Minibinder design against an archaeal RelE-like nuclease domain

A phenylalanine on a target helix sits at the centre of this site, with a second phenylalanine, a leucine and a proline nearby and a glutamate on either flank. The target is a Phage-Barnase-EndoU-ColicinE5/D-RelE like nuclease 2 domain-containing protein from the TACK group.

Target sequence: MPFVFETAAYDGKIIRLTETQWLHVVFFHPELEGEQKKMKEVLENPEIVVRGATEDTKICYKFYPSTPVASKYLAVVVKVLDREGFIVTSYFTEGVRRGEVLWRKTAS

Starting 77-residue minibinder: SEEEKRKARERIERKRLRVAVKLLERKEAPFRSKKDAIKALGLSRSTKERLKRLLEEFFNGSEDWQDGFAEAIKAIL

Structure prediction before any mutation:
Amino acid sequence: MPFVFETAAYDGKIIRLTETQWLHVVFFHPELEGEQKKMKEVLENPEIVVRGATEDTKICYKFYPSTPVASKYLAVVVKVLDREGFIVTSYFTEGVRRGEVLWRKTAS
Amino acid sequence: SEEEKRKARERIERKRLRVAVKLLERKEAPFRSKKDAIKALGLSRSTKERLKRLLEEFFNGSEDWQDGFAEAIKAIL
Repeated sequence: MPFVFETAAYDGKIIRLTETQWLHVVFFHPELEGEQKKMKEVLENPEIVVRGATEDTKICYKFYPSTPVASKYLAVVVKVLDREGFIVTSYFTEGVRRGEVLWRKTAS
Repeated sequence: SEEEKRKARERIERKRLRVAVKLLERKEAPFRSKKDAIKALGLSRSTKERLKRLLEEFFNGSEDWQDGFAEAIKAIL
């Protein structure tokens, strides 16, 4: 299965985006076409990470002042396994989902 | 403006159509049927009508609806 990218996320886990999942993301969120680099950046250096809908999913968020839509946060949803993870979906959003905060970037 | 909004909708529609072709050709599309796919694509009325006509013209008797559907979309693109 070819990958659009893989990267070491903020926590050191290897996270992958497959071509199939990328096509799925763009189908449901066409404004993400061409934004793969931002998705990678969010995984590598998020501002906040929250537990997703299930215990094995988490949502990484990062603010972007310039986006193709009104919403300025990019959310990247990952399913995390023992040593690796996969992007499930991604979308621009207005705010961070309520829930358990797993990680937060330290203010300096 | 209304023209800028119409052009934006058309760009989104074309992006979805291009992606749908790739997913259908890979047999990885999230559609259960032709009817389901037409609904999920969110097409304008004119594009939907054209797609339905193409499906009738080119793909009656096709054993794999996904292949025929992908070809019909490519004819629109």

All structures and outcomes here come from computation, not from experiment. That central residue is the target's Phe27, and the binder meets it with its first helix, the following loop and its second helix. Each variant is made from the best design so far, called the parent, and compared with it.

The first variant changes binder alanine 20 to leucine. Ala20, on the first helix, only grazes the target's Phe27. Leucine versus the parent: stronger predicted binding. Leu20 packs against the ring, although binder Ala40 loses its own contact there. The longer side chain probably fills space that a methyl group leaves open. This variant becomes the parent.

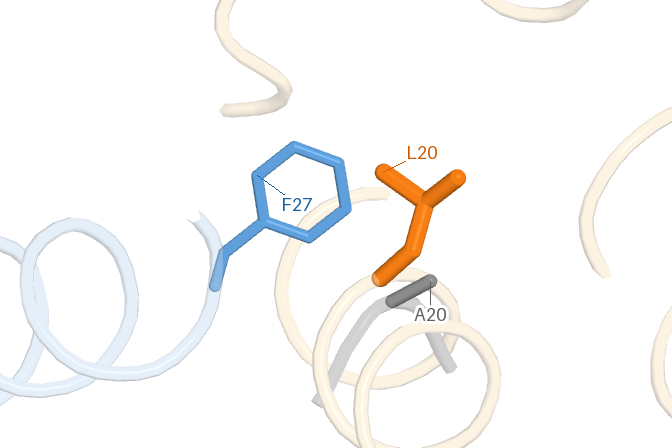
Alanine 20 to leucine beside target Phe27, with the old side chain gray, the new one orange and target residues blue. Only one of the repeated predictions is pictured each time, with dashes for its possible hydrogen bonds; the discussion ignores those that don't recur across predictions.

Binder leucine 23, which rests on the target's Leu23 and His24, is changed to valine. The binder bearing valine is predicted to engage the target far less tightly than the parent does. No reliable pose emerges, but a shorter, beta-branched side chain may fail to span the gap. Leucine stays.

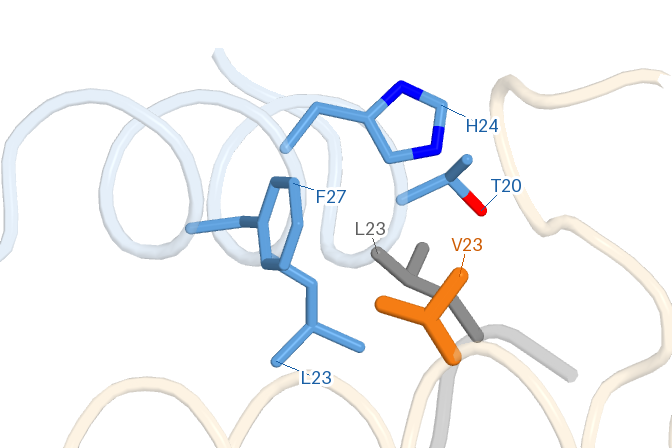
Leucine 23 to valine, with target Thr20, Leu23, His24 and Phe27.

Next is lysine 15 to isoleucine. Binder Lys15 lies against the target's Pro30 and Glu33 and forms a salt bridge with the latter. The change greatly helps predicted binding. Ile15 touches both residues without the bridge. Elsewhere, binder Ala40 regains Phe27 and binder Arg26 stops packing against target Glu19. Nonpolar cover for the proline seems worth more than an exposed ion pair. Ile15 is carried forward.

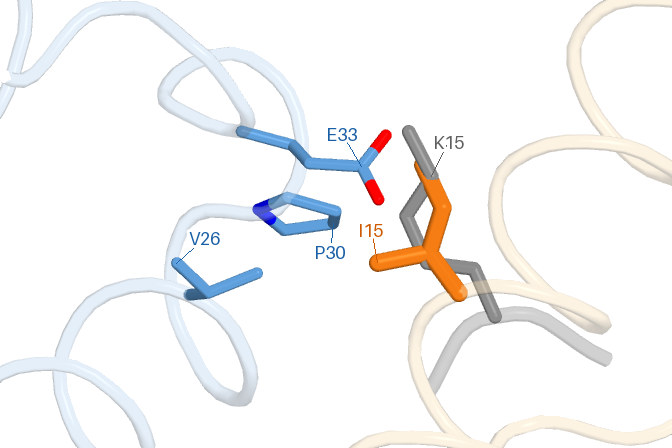
Lysine 15 to isoleucine, with target Val26, Pro30 and Glu33.

Binder valine 19, nestled among the target's Leu23, Val26 and Phe27, is changed to serine. Serine versus the parent: weaker in the prediction. Ser19 still touches Val26 and Phe27 and hydrogen-bonds to the backbone of target Leu23, while binder Ala40 slips off Phe27. The new bond may not repay the lost nonpolar packing. The parent stands.

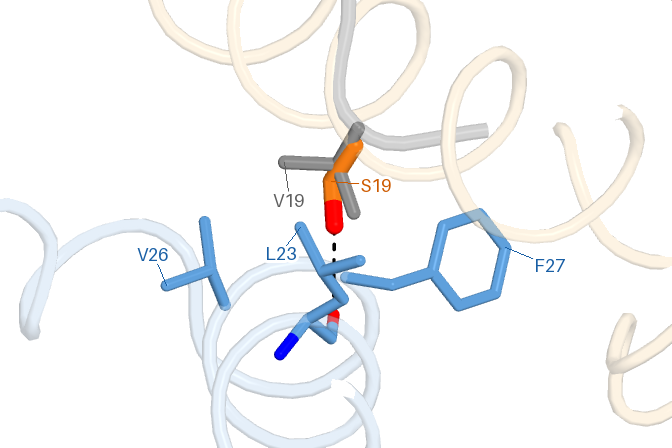
Valine 19 to serine, with target Leu23, Val26 and Phe27.

One variant combines arginine 16 to methionine, valine 19 to methionine, lysine 22 to tyrosine and alanine 40 to leucine. Binder Arg16 hydrogen-bonds to the backbone of target Phe27 and packs on Phe27 and Pro30. Val19 sits as before, Lys22 touches target Leu23, and Ala40 touches Phe27. This binder is expected to engage the target much less tightly than the parent does, and it has no dependable pose. Losing the hydrogen bond or crowding the interface could be responsible, but the mutations cannot be separated. None is kept.

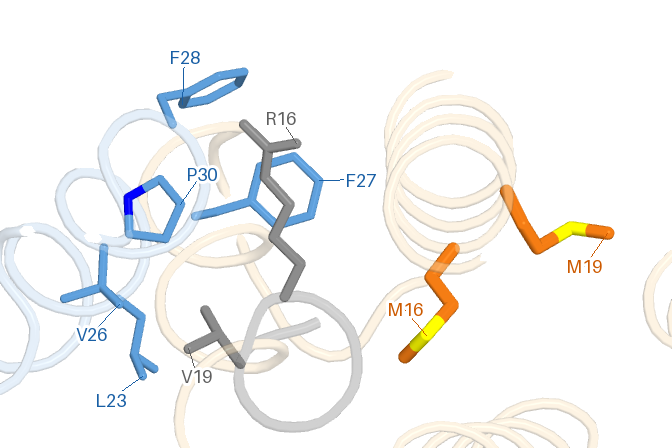
Valine 19 to methionine and arginine 16 to methionine, laid onto the earlier pose, with target Leu23, Val26, Phe27, Phe28 and Pro30.

Another combines glutamate 13 to alanine, valine 19 to serine, valine 21 to leucine and phenylalanine 59 to glutamate. Of these binder residues only Val19 steadily touches the target, at Leu23, Val26 and Phe27. Together the changes help predicted binding. Ser19 again bonds to the Leu23 backbone and touches Val26 and Phe27, and the other three stay off the interface. Since serine alone fares worse, its companions appear to make the difference, perhaps through the binder's fold, though the contacts do not show how. All four enter the parent.

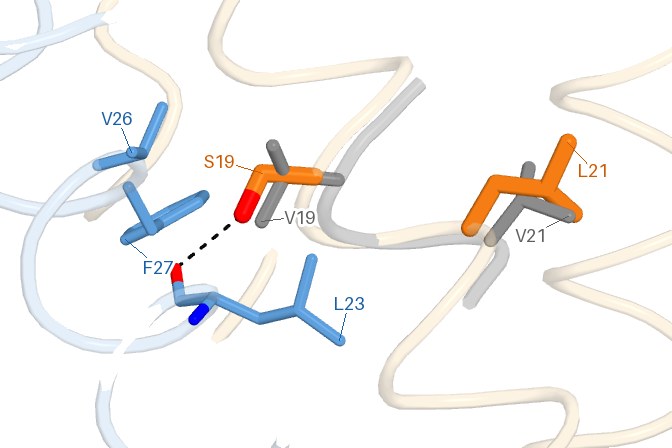
Valine 19 to serine and valine 21 to leucine, with target Leu23, Val26 and Phe27.

The next variant has arginine 18 to leucine, leucine 20 to glycine, leucine 23 to methionine and phenylalanine 31 to leucine. Binder Arg18 has no steady partner, Leu20 touches target Phe27, Leu23 touches its namesake on the target, and Phe31 lies against Phe27 and Phe28. This set versus the parent: far weaker predicted binding. Its placement is uncertain. Glycine removes a packing side chain and tends to loosen helices, but any of the four may contribute. The set is dropped.

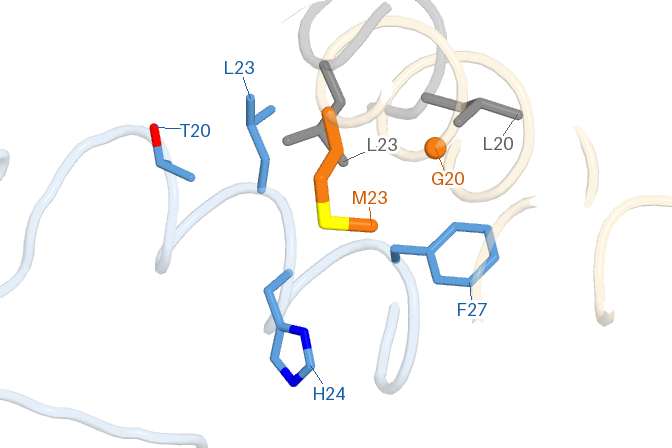
Leucine 23 to methionine and leucine 20 to glycine, with target Thr20, Leu23, His24 and Phe27.

Isoleucine 15 to arginine, arginine 16 to lysine, leucine 51 to isoleucine and alanine 70 to phenylalanine are tried together. Binder Ile15 covers target Pro30 and Glu33, Arg16 bonds to the Phe27 backbone, and Leu51 and Ala70 make no steady target contact. The binder bearing these mutations is predicted to hold the target far less tightly than the parent does. The model finds no convincing pose. Either the contacts around target Pro30 or the binder's own packing could be disturbed. The parent is unchanged.

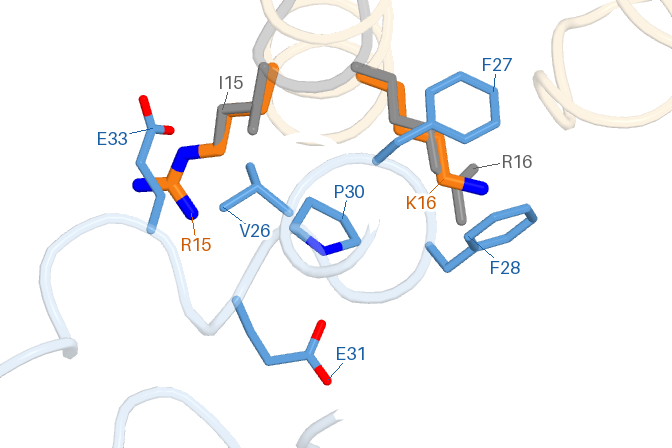
Arginine 16 to lysine and isoleucine 15 to arginine, with target Val26, Phe27, Phe28, Pro30, Glu31 and Glu33.

Another set is arginine 18 to lysine, leucine 23 to phenylalanine, glutamate 28 to tyrosine and proline 30 to asparagine. Binder Arg18 is off the interface and Leu23 meets target Leu23. In the binder's loop, Glu28 hydrogen-bonds to target Thr20, and Pro30 rests on His24 and Phe28. These changes badly hurt predicted binding and leave the pose unresolved. Added bulk, a lost hydrogen bond and a looser loop are all possible causes. None is retained.

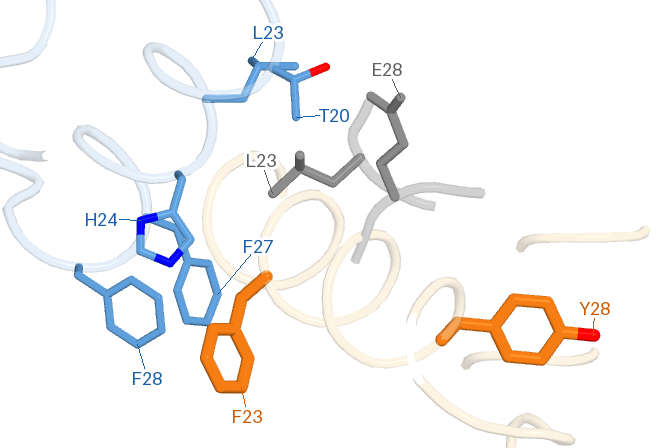
Leucine 23 to phenylalanine and glutamate 28 to tyrosine, laid onto the earlier pose, with target Thr20, Leu23, His24, Phe27 and Phe28.

Binder serine 19, which bonds to the target's Leu23 backbone and touches Val26 and Phe27, is changed to glutamate. Glutamate versus the parent: much weaker computed binding. Glu19 keeps the packing but loses the bond and comes close to target Glu33. Repulsion, plus the cost of placing a charge against nonpolar residues, is the likely reason. Serine remains.

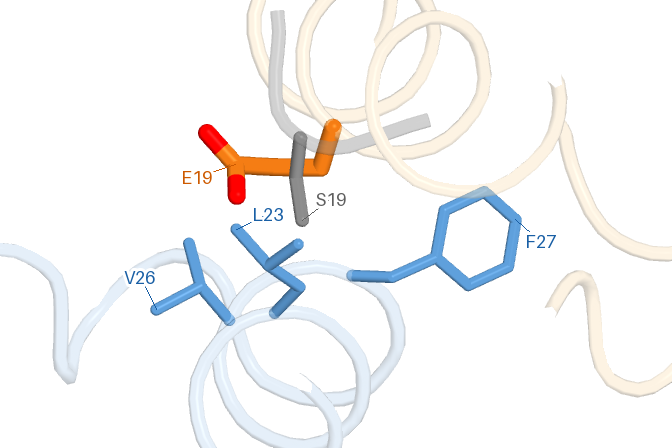
Serine 19 to glutamate, with target Leu23, Val26 and Phe27.

On the binder's second helix, alanine 40, which touches target Phe27, is changed to isoleucine. The binder bearing isoleucine is predicted to engage the target less tightly than the parent does. Ile40 reaches Phe28 as well as Phe27, but its bulk may keep neighbouring residues from settling. Alanine is kept.

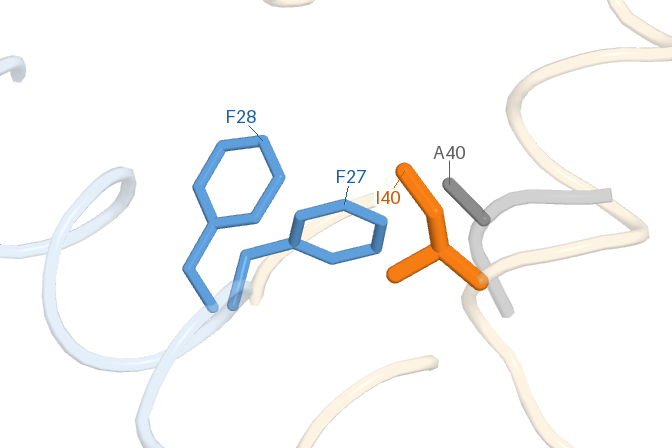
Alanine 40 to isoleucine, with target Phe27 and Phe28.

Binder proline 30, resting on the target's His24 and Phe28, is changed to threonine. The change hurts predicted binding. Thr30 retains only His24. Proline probably offers both a nonpolar face for Phe28 and stiffness for the loop, and it stays in the parent.

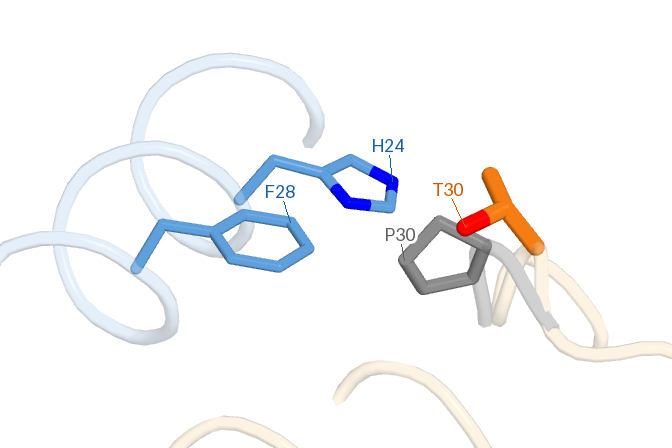
Proline 30 to threonine, with target His24 and Phe28.

Binder leucine 41, another neighbour of target Phe27, is changed to glutamate. Glutamate versus the parent: far weaker in the model. Glu41 has no steady contact with the target. A carboxylate presumably prefers water to the aromatic ring, leaving that side uncovered. Leucine is retained.

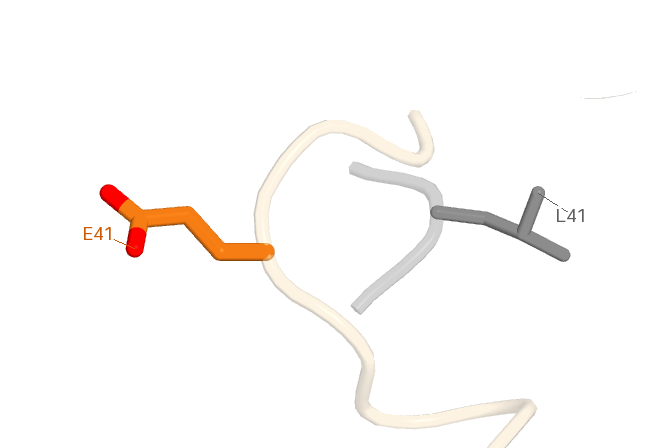
Leucine 41 to glutamate, with the old binder laid onto the new pose and no target residue near enough to draw.

Binder alanine 40, against target Phe27, is also changed to methionine. This binder is expected to engage the target less tightly than the parent does. Like isoleucine, Met40 touches both Phe27 and Phe28. That a flexible side chain also loses suggests the trouble is size rather than branching. Alanine stays.

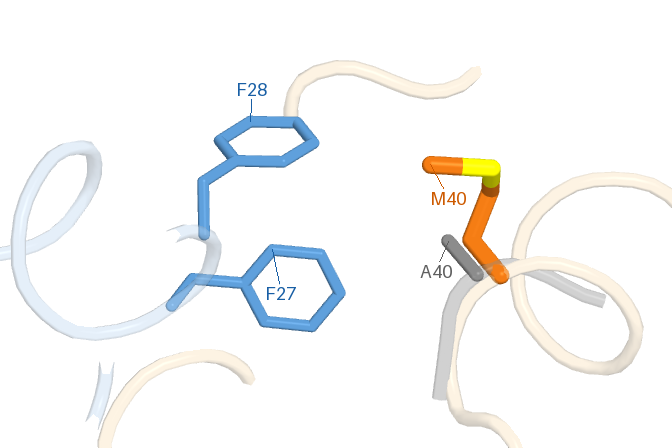
Alanine 40 to methionine, with target Phe27 and Phe28.

Binder lysine 22, which lies along target Leu23, is changed to phenylalanine. The change is unfavorable for predicted binding. Phe22 packs on the same leucine, but binder Ser19 loses its bond to that residue's backbone. The rigid ring may nudge the helix out of place. Lysine is kept.

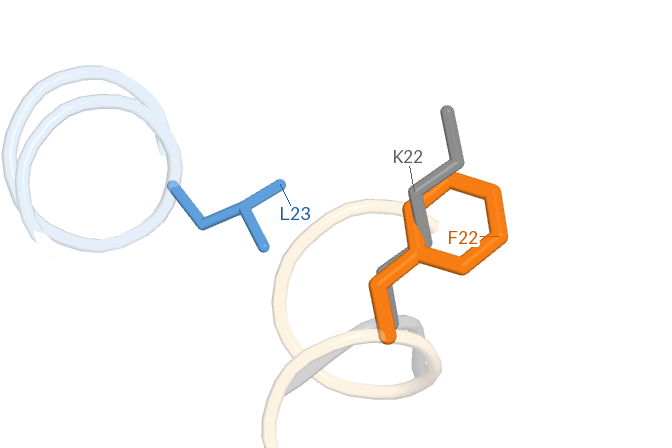
Lysine 22 to phenylalanine, with target Leu23.

Binder arginine 18, with no steady target contact, is changed to tyrosine. Tyrosine versus the parent: about equivalent in predicted binding. Tyr18 also stays off the interface. Binder Arg11 gains a salt bridge to target Glu33 while Ser19 loses its backbone bond, and these shifts may cancel. The parent stands.

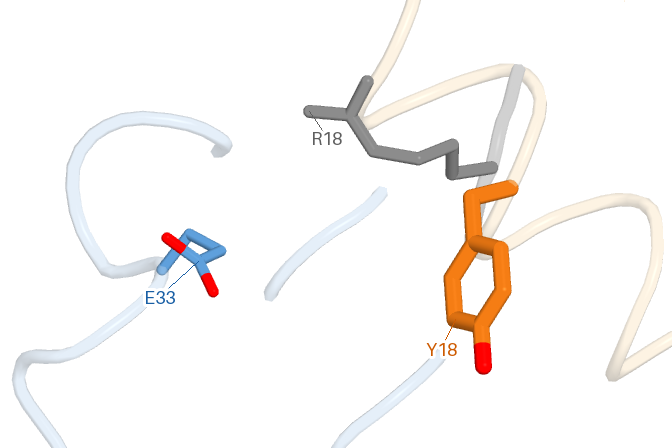
Arginine 18 to tyrosine, with target Glu33.

Binder isoleucine 15, on target Pro30 and Glu33, is changed back to lysine. The binder bearing lysine is predicted to engage the target far less tightly than the parent does. Lys15 touches both residues and restores the Glu33 salt bridge. This mirrors the earlier swap and again suggests that nonpolar packing matters more here than charge pairing. Isoleucine stays.

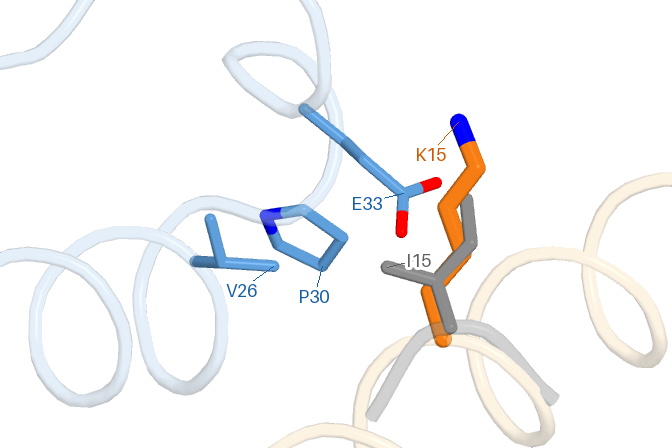
Isoleucine 15 to lysine, with target Val26, Pro30 and Glu33.

The best design overall carries Ala13, Ile15, Ser19, Leu20, Leu21 and Glu59. Its modelled interface is confident, and it is predicted to bind far better than the starting design.

Final sequence: SEEEKRKARERIARIRLRSLLKLLERKEAPFRSKKDAIKALGLSRSTKERLKRLLEEFENGSEDWQDGFAEAIKAIL

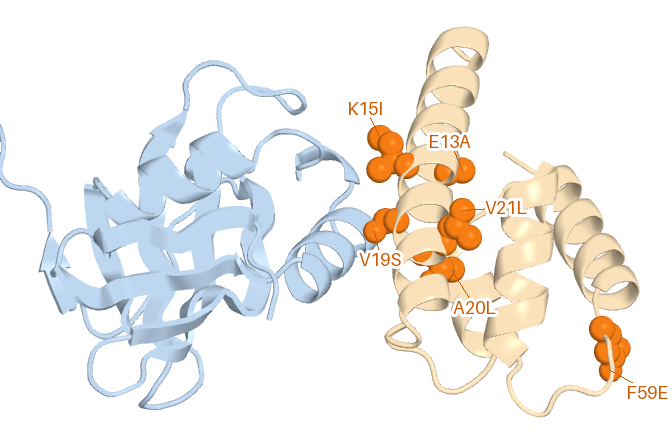
The final complex, with the target pale blue, the binder pale orange and side chains that differ from the start as orange spheres.

The predictions favor a close-fitting nonpolar surround for the target's Phe27, with leucines at binder positions 20 and 41 and a small alanine at 40. They also favor isoleucine at 15 over target Pro30, leucine at 23 against target Leu23, lysine at 22, and proline at 30 against His24 and Phe28. Position 19 suits a small, uncharged residue, with serine coming out ahead only alongside Ala13, Leu21 and Glu59. Binder Ile12, Arg16, Arg26, Glu28 and Phe31 complete the modelled interface, though none is tested alone. The predictions disfavor glutamate at 19 or 41, valine at 23, phenylalanine at 22, threonine at 30, extra bulk at 40, and trading the isoleucine at 15 for a lysine salt bridge.